A lysine on one of the target's helices sits in the middle of this binding site, with a glutamate next to it and a β-strand alongside. The target is S-adenosylmethionine decarboxylase proenzyme from Eubacteriales, possibly just one domain of it, and the binder is a nanobody. All structures and binding outcomes here come from computation, and none has been measured.

Target: MKYSGYHLVIDLFGCNFDQLENTEYIIEMLKKLARALDTKIVAKAFHKFHPQGFSGALIISESHITIHTWPEDAYIGIDIFTCSKCFDPRKIVAYLKENLIFKKVEIKEILRGKID

Starting nanobody: EVQLVESGGGLVQAGGSLRLSCAASGFTFSDYDTYWYRQAPGKEREWVAAIYRSGIIKYADSVKGRFTISRDNSKNTVYLQMNSLKPEDTAVYYCNVLELIGPLTFESYWGQGTQVTVSS

Computed backbone of the complex, before any changes:
């Protein structure tokens, strides 16, 4: 049984407020994540909220990566949708650990577009 | 109960070496991914090195070739050997473990840190 895509829904809790408020850092981290997934960034959209918080989306060659930050809740939500199953979700956790301070991460793996 | 205790920090001249230790109680290091972080005055805490339960090792670019992370399972201790130290390595160094607590769910635990000061 085959699927067209893999969707990772990632929740990070207990994040560092100053790190989340640093929009430039978050944008660069997101771009580096795309590169770590061996993908090409095709388009970008970013929006900074007041007094804080940030939403970002990258269209990548294999679909997309999105991020939403809630510094006031010490929380980040990340979506990764990819057509390629080229890495273990634990490798994503390793990347996040190397770049973000957090207390807990939860990942849901969703298989999309079932094909007989 | 997970507890991590860092030790081995101190004052050292530039070009010198220090070996940091992280002793664990309440768990076995071989079952966890283990990290070293550091926080310089006025800066955000940053990742330095990792040793995964698989044995894979990774370093931040700023310390590659100078720092070595290792694990001694018989002593339940993780080490950070720091060579060719520079003033910019001055920081509080933290040990951290990432525990798998459910399917694709991980929780992070910190030690209290040990101060490293590199004088010019």
């Amino acid at each position: 049984m085959k699927y067209s895509g893999y969707h990772l829904v990632i929740d990070l809790f207990g994040c560092n407020f100053d790190q989340l408020e640093n929009t430039e850092y978050i944008i660069e981290m997101l771009k580096k994540l795309a590169r770590a997934l061996d993908t090409k960034i095709v388009a970008k959209a970013f929006h900074k909220f007041h007094p804080q918080g940030f939403s970002g989306a990258l269209i990548i060659s294999e679909s997309h990566i999105t991020i939403h930050t809630w510094p006031e809740d010490a929380y980040i939500g990340i979506d990764i949708f990819t057509c390629s199953k080229c890495f273990d979700p634990r490798k994503i956790v390793a990347y996040l650990k190397e770049n973000l301070i957090f207390k807990k991460v939860e990942i849901k793996e969703i298989l999309r577009g079932k094909i007989d | 109960e997970v507890q991590l205790v860092e030790s081995g920090g101190g004052l050292v001249q530039a070009g010198g070496s220090l070996r940091l230790s992280c002793a664990a109680s309440g768990f076995t290091f071989s079952d966890y991914d283990t990290y070293w972080y550091r926080q310089a005055p006025g800066k955000e805490r940053e990742w330095v090195a990792a040793i995964y339960r698989s044995g894979i090792i990774k370093y931040a670019d700023s310390v590659k070739g100078r720092f070595t992370i290792s694990r001694d399972n018989s002593k339940n201790t993780v080490y950070l050997q720091m060579n060719s130290l520079k003033p910019e390595d001055t920081a509080v160094y933290y040990c951290n473990v990432l525990e798998l607590i459910g399917p694709l769910t991980f929780e992070s635990y910190w030690g209290q840190g040990t101060q490293v000061t590199v004088s010019s």

Numbering is sequential along each chain, with no antibody scheme. The lysine is target K97, initially surrounded by binder Y35, Y37, N96, L98 and S108. Binder CDR3 residues L104, F106 and S108 pair backbone to backbone with target I107, V105 and K103. Each candidate carries binder mutations and is compared with the parent, the best design so far.

What do K58N in CDR2 and T105V in CDR3 do?

Result: Predicted affinity rises. Binder position 58 trades its salt bridge to target E98 for a hydrogen bond. The new valine lies against target K104 and E106, as threonine did, and may suit their hydrocarbon portions better. Neither mutation can be credited alone, and both enter the parent.

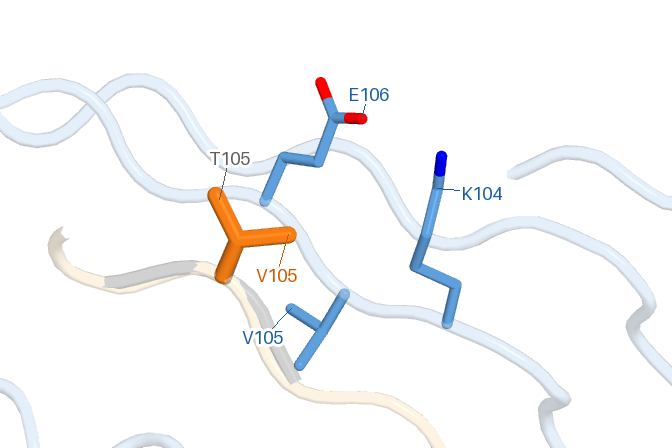
T105V near target K104, V105 and E106, with the old side chain gray, the new one orange and target residues blue. Throughout, dashed lines are the polar contacts of just the one model drawn; some don't hold up in repeat predictions, and the text doesn't count them.

How do L100F and L104R fare in CDR3?

Result: The pair is predicted to weaken binding greatly. Binder L100 only grazes target R90, whereas L104 nestles against target P89, I107 and E109. Arginine may suit that partly nonpolar patch poorly, but the model cannot place this candidate reliably.

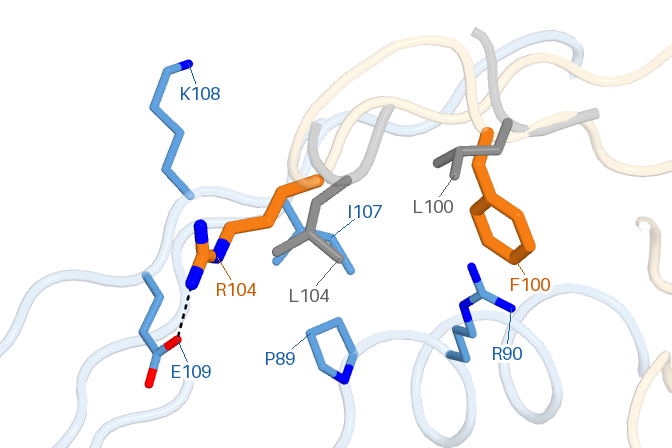
L100F and L104R near target P89, R90, I107 and E109.

What if L104R comes with V105K?

Result: The calculation strongly disfavors this candidate. It adds two positive charges to the pairing strand, one where valine rests against target K104. Repulsion is plausible, though no dependable structure emerges to show it.

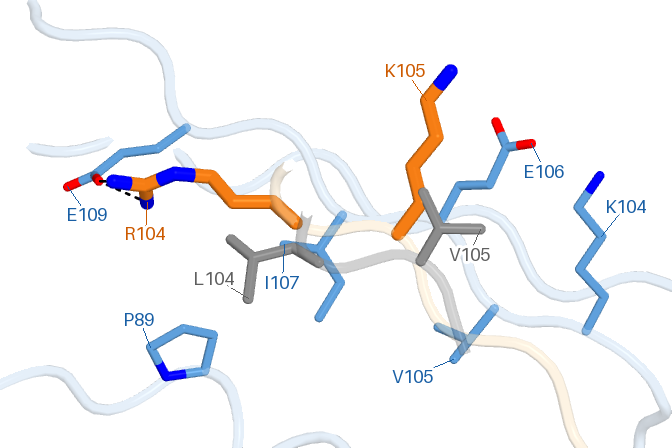
L104R and V105K near target P89, K104, E106 and I107.

What about rings at two CDR3 positions, L100H and L104F?

Result: Predicted affinity falls sharply. Phenylalanine keeps binder position 104 hydrophobic, but may fit between target P89 and I107 less well than leucine. With the binding mode uncertain, histidine could also be responsible.

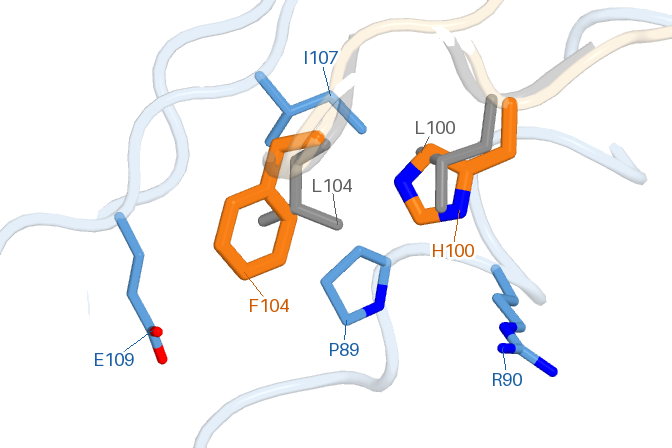
L100H and L104F near target P89, R90 and I107.

What follows from Y35F in CDR1 with E107P in CDR3?

Result: They are predicted to destabilize the complex severely, and no reliable arrangement is found. Binder Y35, which leans on target K97, loses only a hydroxyl. Proline removes binder E107's salt bridge to target K103 and may distort the pairing strand.

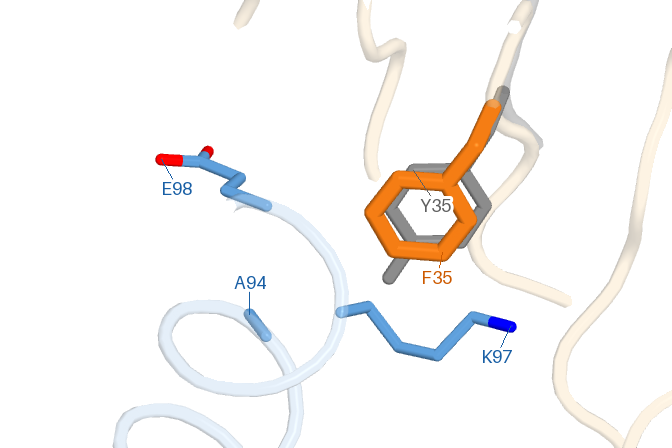
Y35F near target A94, K97 and E98.

How does CDR3 respond to L104Y and F106G?

Result: A large drop in affinity is predicted. Both positions keep their backbone hydrogen bonds. Tyrosine hydrogen-bonds to target E109 but loses P89, and glycine gives up the phenyl ring's packing against target R90, V93 and V105. Backbone pairing alone appears insufficient.

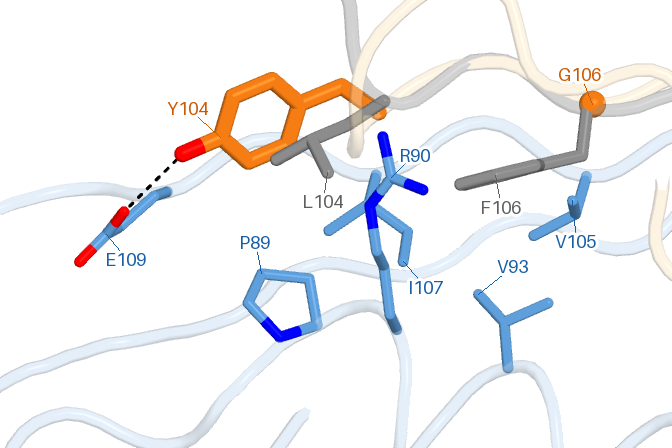
L104Y and F106G near target P89, V93, V105 and E109.

What happens with I101L and F106I, both in CDR3?

Result: These mutations are expected to reduce affinity greatly. Binder I101 merely brushes target K104, so the likelier cause is losing the F106 ring that spans helix and strand. The model offers no trustworthy complex to confirm this.

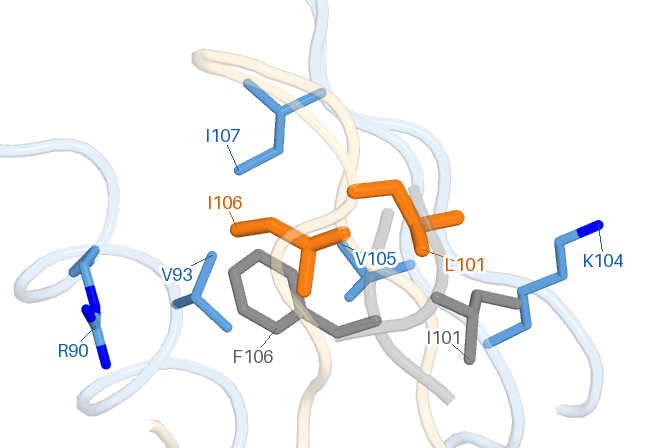
I101L and F106I near target V93, K104 and V105.

What is the effect of N96Y with L104V in CDR3?

Result: Binding is predicted to weaken drastically, leaving the docking unresolved. A bulky ring replaces the amide that hydrogen-bonds to target K97, while the shorter valine may struggle to reach target P89.

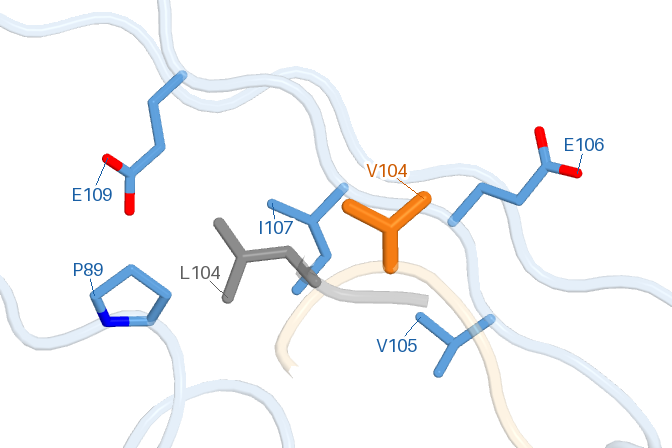
L104V near target P89, I107 and E109.

And L98I with L104S, in the same loop?

Result: This pair is heavily disfavored by the calculation. Isoleucine reshapes a binder side chain lying against target K97, and serine removes most of the nonpolar surface facing P89 and I107. Either could matter, as the new contacts cannot be determined.

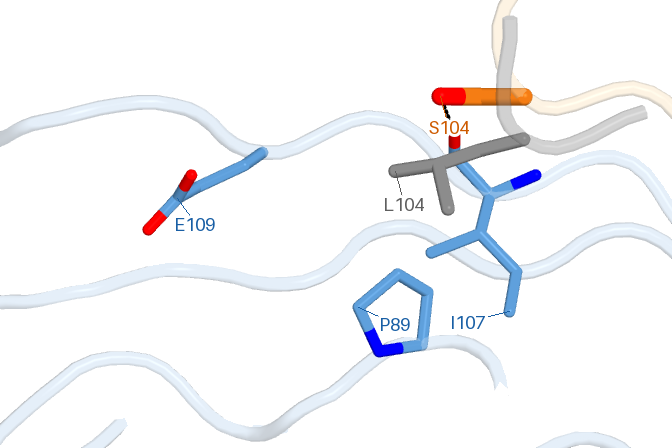
L104S near target P89, I107 and E109.

What do I56S in CDR2 and L100E in CDR3 bring?

Result: They are predicted to stabilize the complex. Glutamate turns a glancing contact with target R90 into a salt bridge, while binder position 56 stays off the target. The charge pairing is the likely cause, although contacts also shift elsewhere: binder L104 gains target R90, and binder E107 moves from target K103 to K104. Both mutations are carried forward.

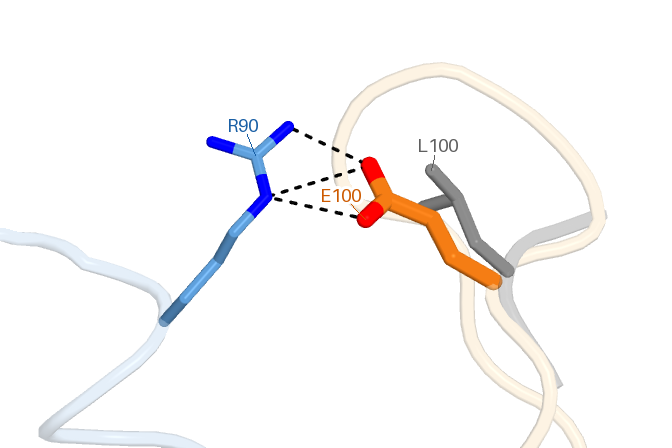
L100E beside target R90.

How do Y35V in CDR1 and L104I in CDR3 compare with this parent?

Result: Predicted affinity falls steeply, and the nanobody's placement becomes unreliable. Valine removes a ring from beside target K97. Isoleucine branches closer to the backbone than leucine, which may spoil the fit against target P89 and R90.

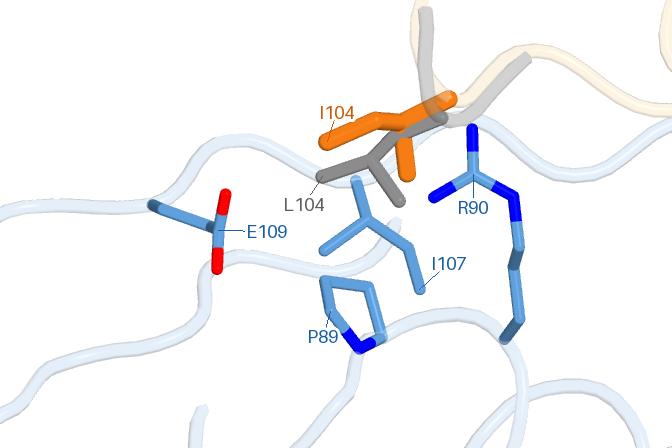
L104I near target P89, R90, I107 and E109.

What about Y52W in CDR2 with L104D in CDR3?

Result: The candidate is predicted to bind much more weakly. Tryptophan still touches target A94 but loses tyrosine's hydrogen bond to E98. Aspartate holds on to target I107 yet loses P89, R90 and E109, whose negative charge may repel it.

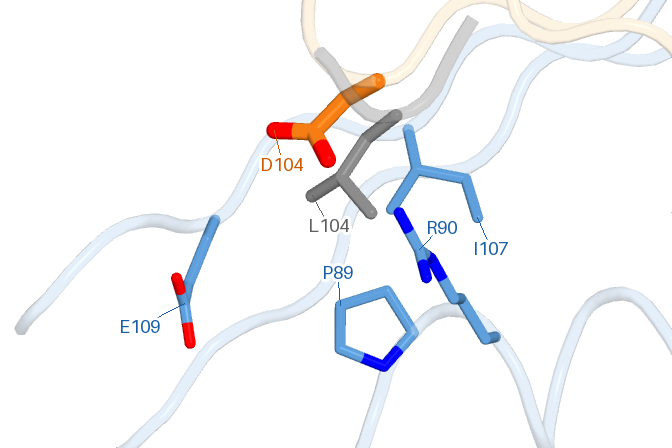
L104D near target P89, R90, I107 and E109.

Where do Y52S in CDR2 and S108N in CDR3 lead?

Result: They are expected to reduce affinity. Asparagine keeps the contacts with target K97 and K103 and adds hydrogen bonds, including one to the backbone of F102. Serine at binder position 52, however, no longer reaches target A94 or E98, a loss that probably outweighs those gains.

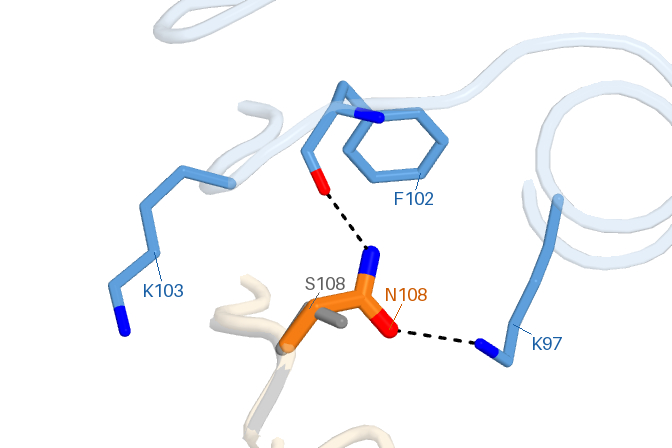
S108N near target K97, F102 and K103.

What if CDR3 takes F106M and S108K?

Result: The complex is predicted to be strongly destabilized, with no convincing geometry. Methionine replaces the flat ring over target V93 and V105 with a flexible chain. The new lysine would lie near target K97 and K103, inviting repulsion.

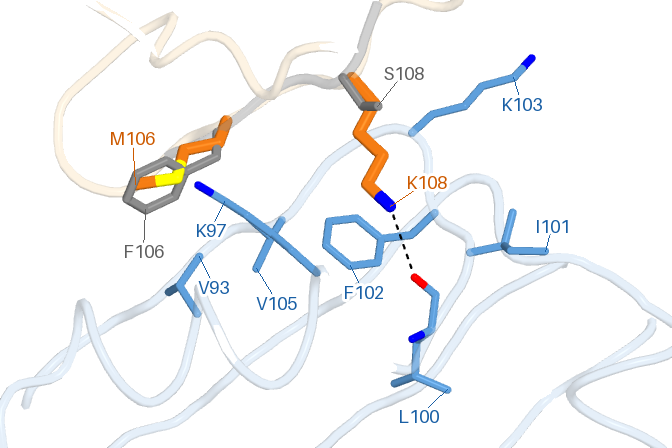
F106M and S108K near target V93, K97, K103 and V105.

What comes of Y32N in CDR1 and I57T in CDR2?

Result: The pair is expected to enhance affinity. Neither position touches the target consistently, before or after. Elsewhere, binder Y35 gains target E98 and binder L98 gains target F102, while framework Y37 loses a hydrogen bond and E44 its contacts. These shifts do not clearly explain the gain. Both mutations join the parent.

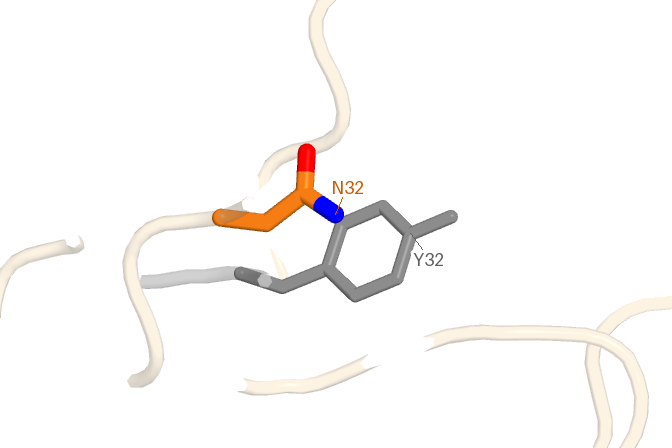
Y32N, with no target residue close enough to draw.

How does S108N fare alongside F106L?

Result: Predicted affinity falls a long way. Asparagine again reaches the backbone of target F102, and leucine keeps target V105 but loses V93. Binder L104 also loses target R90. S108N accompanied a milder decline earlier, which points toward F106L without isolating it.

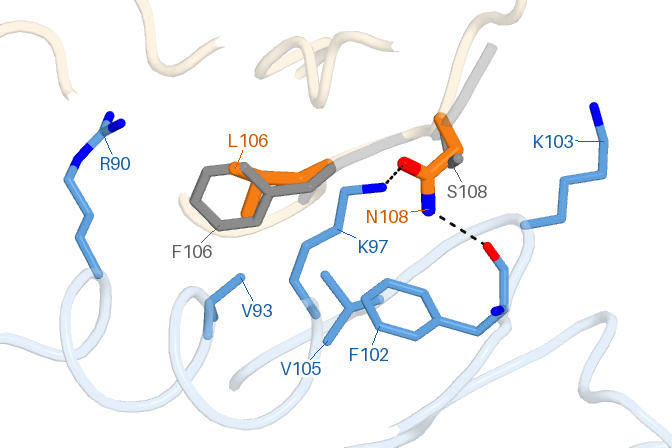
F106L and S108N near target V93, K97, F102 and V105.

The best design carries Y32N, I56S, I57T, K58N, L100E and T105V. It is predicted to bind far more strongly than the starting nanobody, with a confidently modelled interface.

Final nanobody: EVQLVESGGGLVQAGGSLRLSCAASGFTFSDNDTYWYRQAPGKEREWVAAIYRSGSTNYADSVKGRFTISRDNSKNTVYLQMNSLKPEDTAVYYCNVLEEIGPLVFESYWGQGTQVTVSS

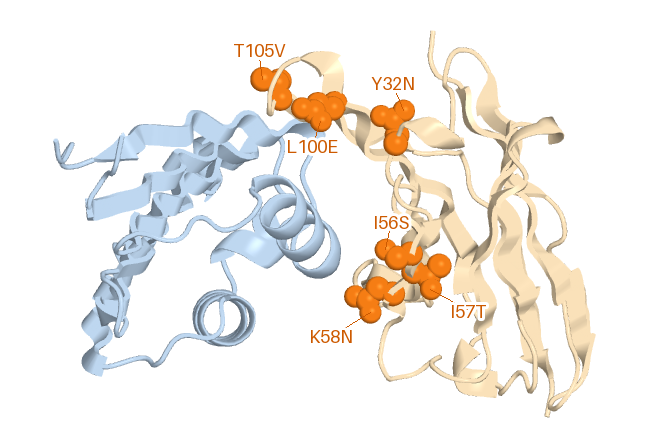
The whole final complex, with the target pale blue, the binder pale orange and the changed side chains as orange spheres.

What does this target want from a binder?

The predictions favor a CDR3 strand paired with target K103, V105 and I107, with leucine at binder position 104 against P89 and I107, and phenylalanine at 106 over V93 and V105. Every candidate replacing either is strongly disfavored, even with similar side chains, though each also carries a second mutation.

Around target K97, they favor packing from binder Y35, Y37 and L98, with small hydrogen-bonding side chains at 96 and 108. Target E98 takes hydrogen bonds from binder Y52 and N58, target R90 suits a glutamate at binder position 100, and framework Y37 and W110 cover target I101. The calculations argue against proline or added positive charge in the pairing strand, and against giving up side-chain packing for an extra hydrogen bond.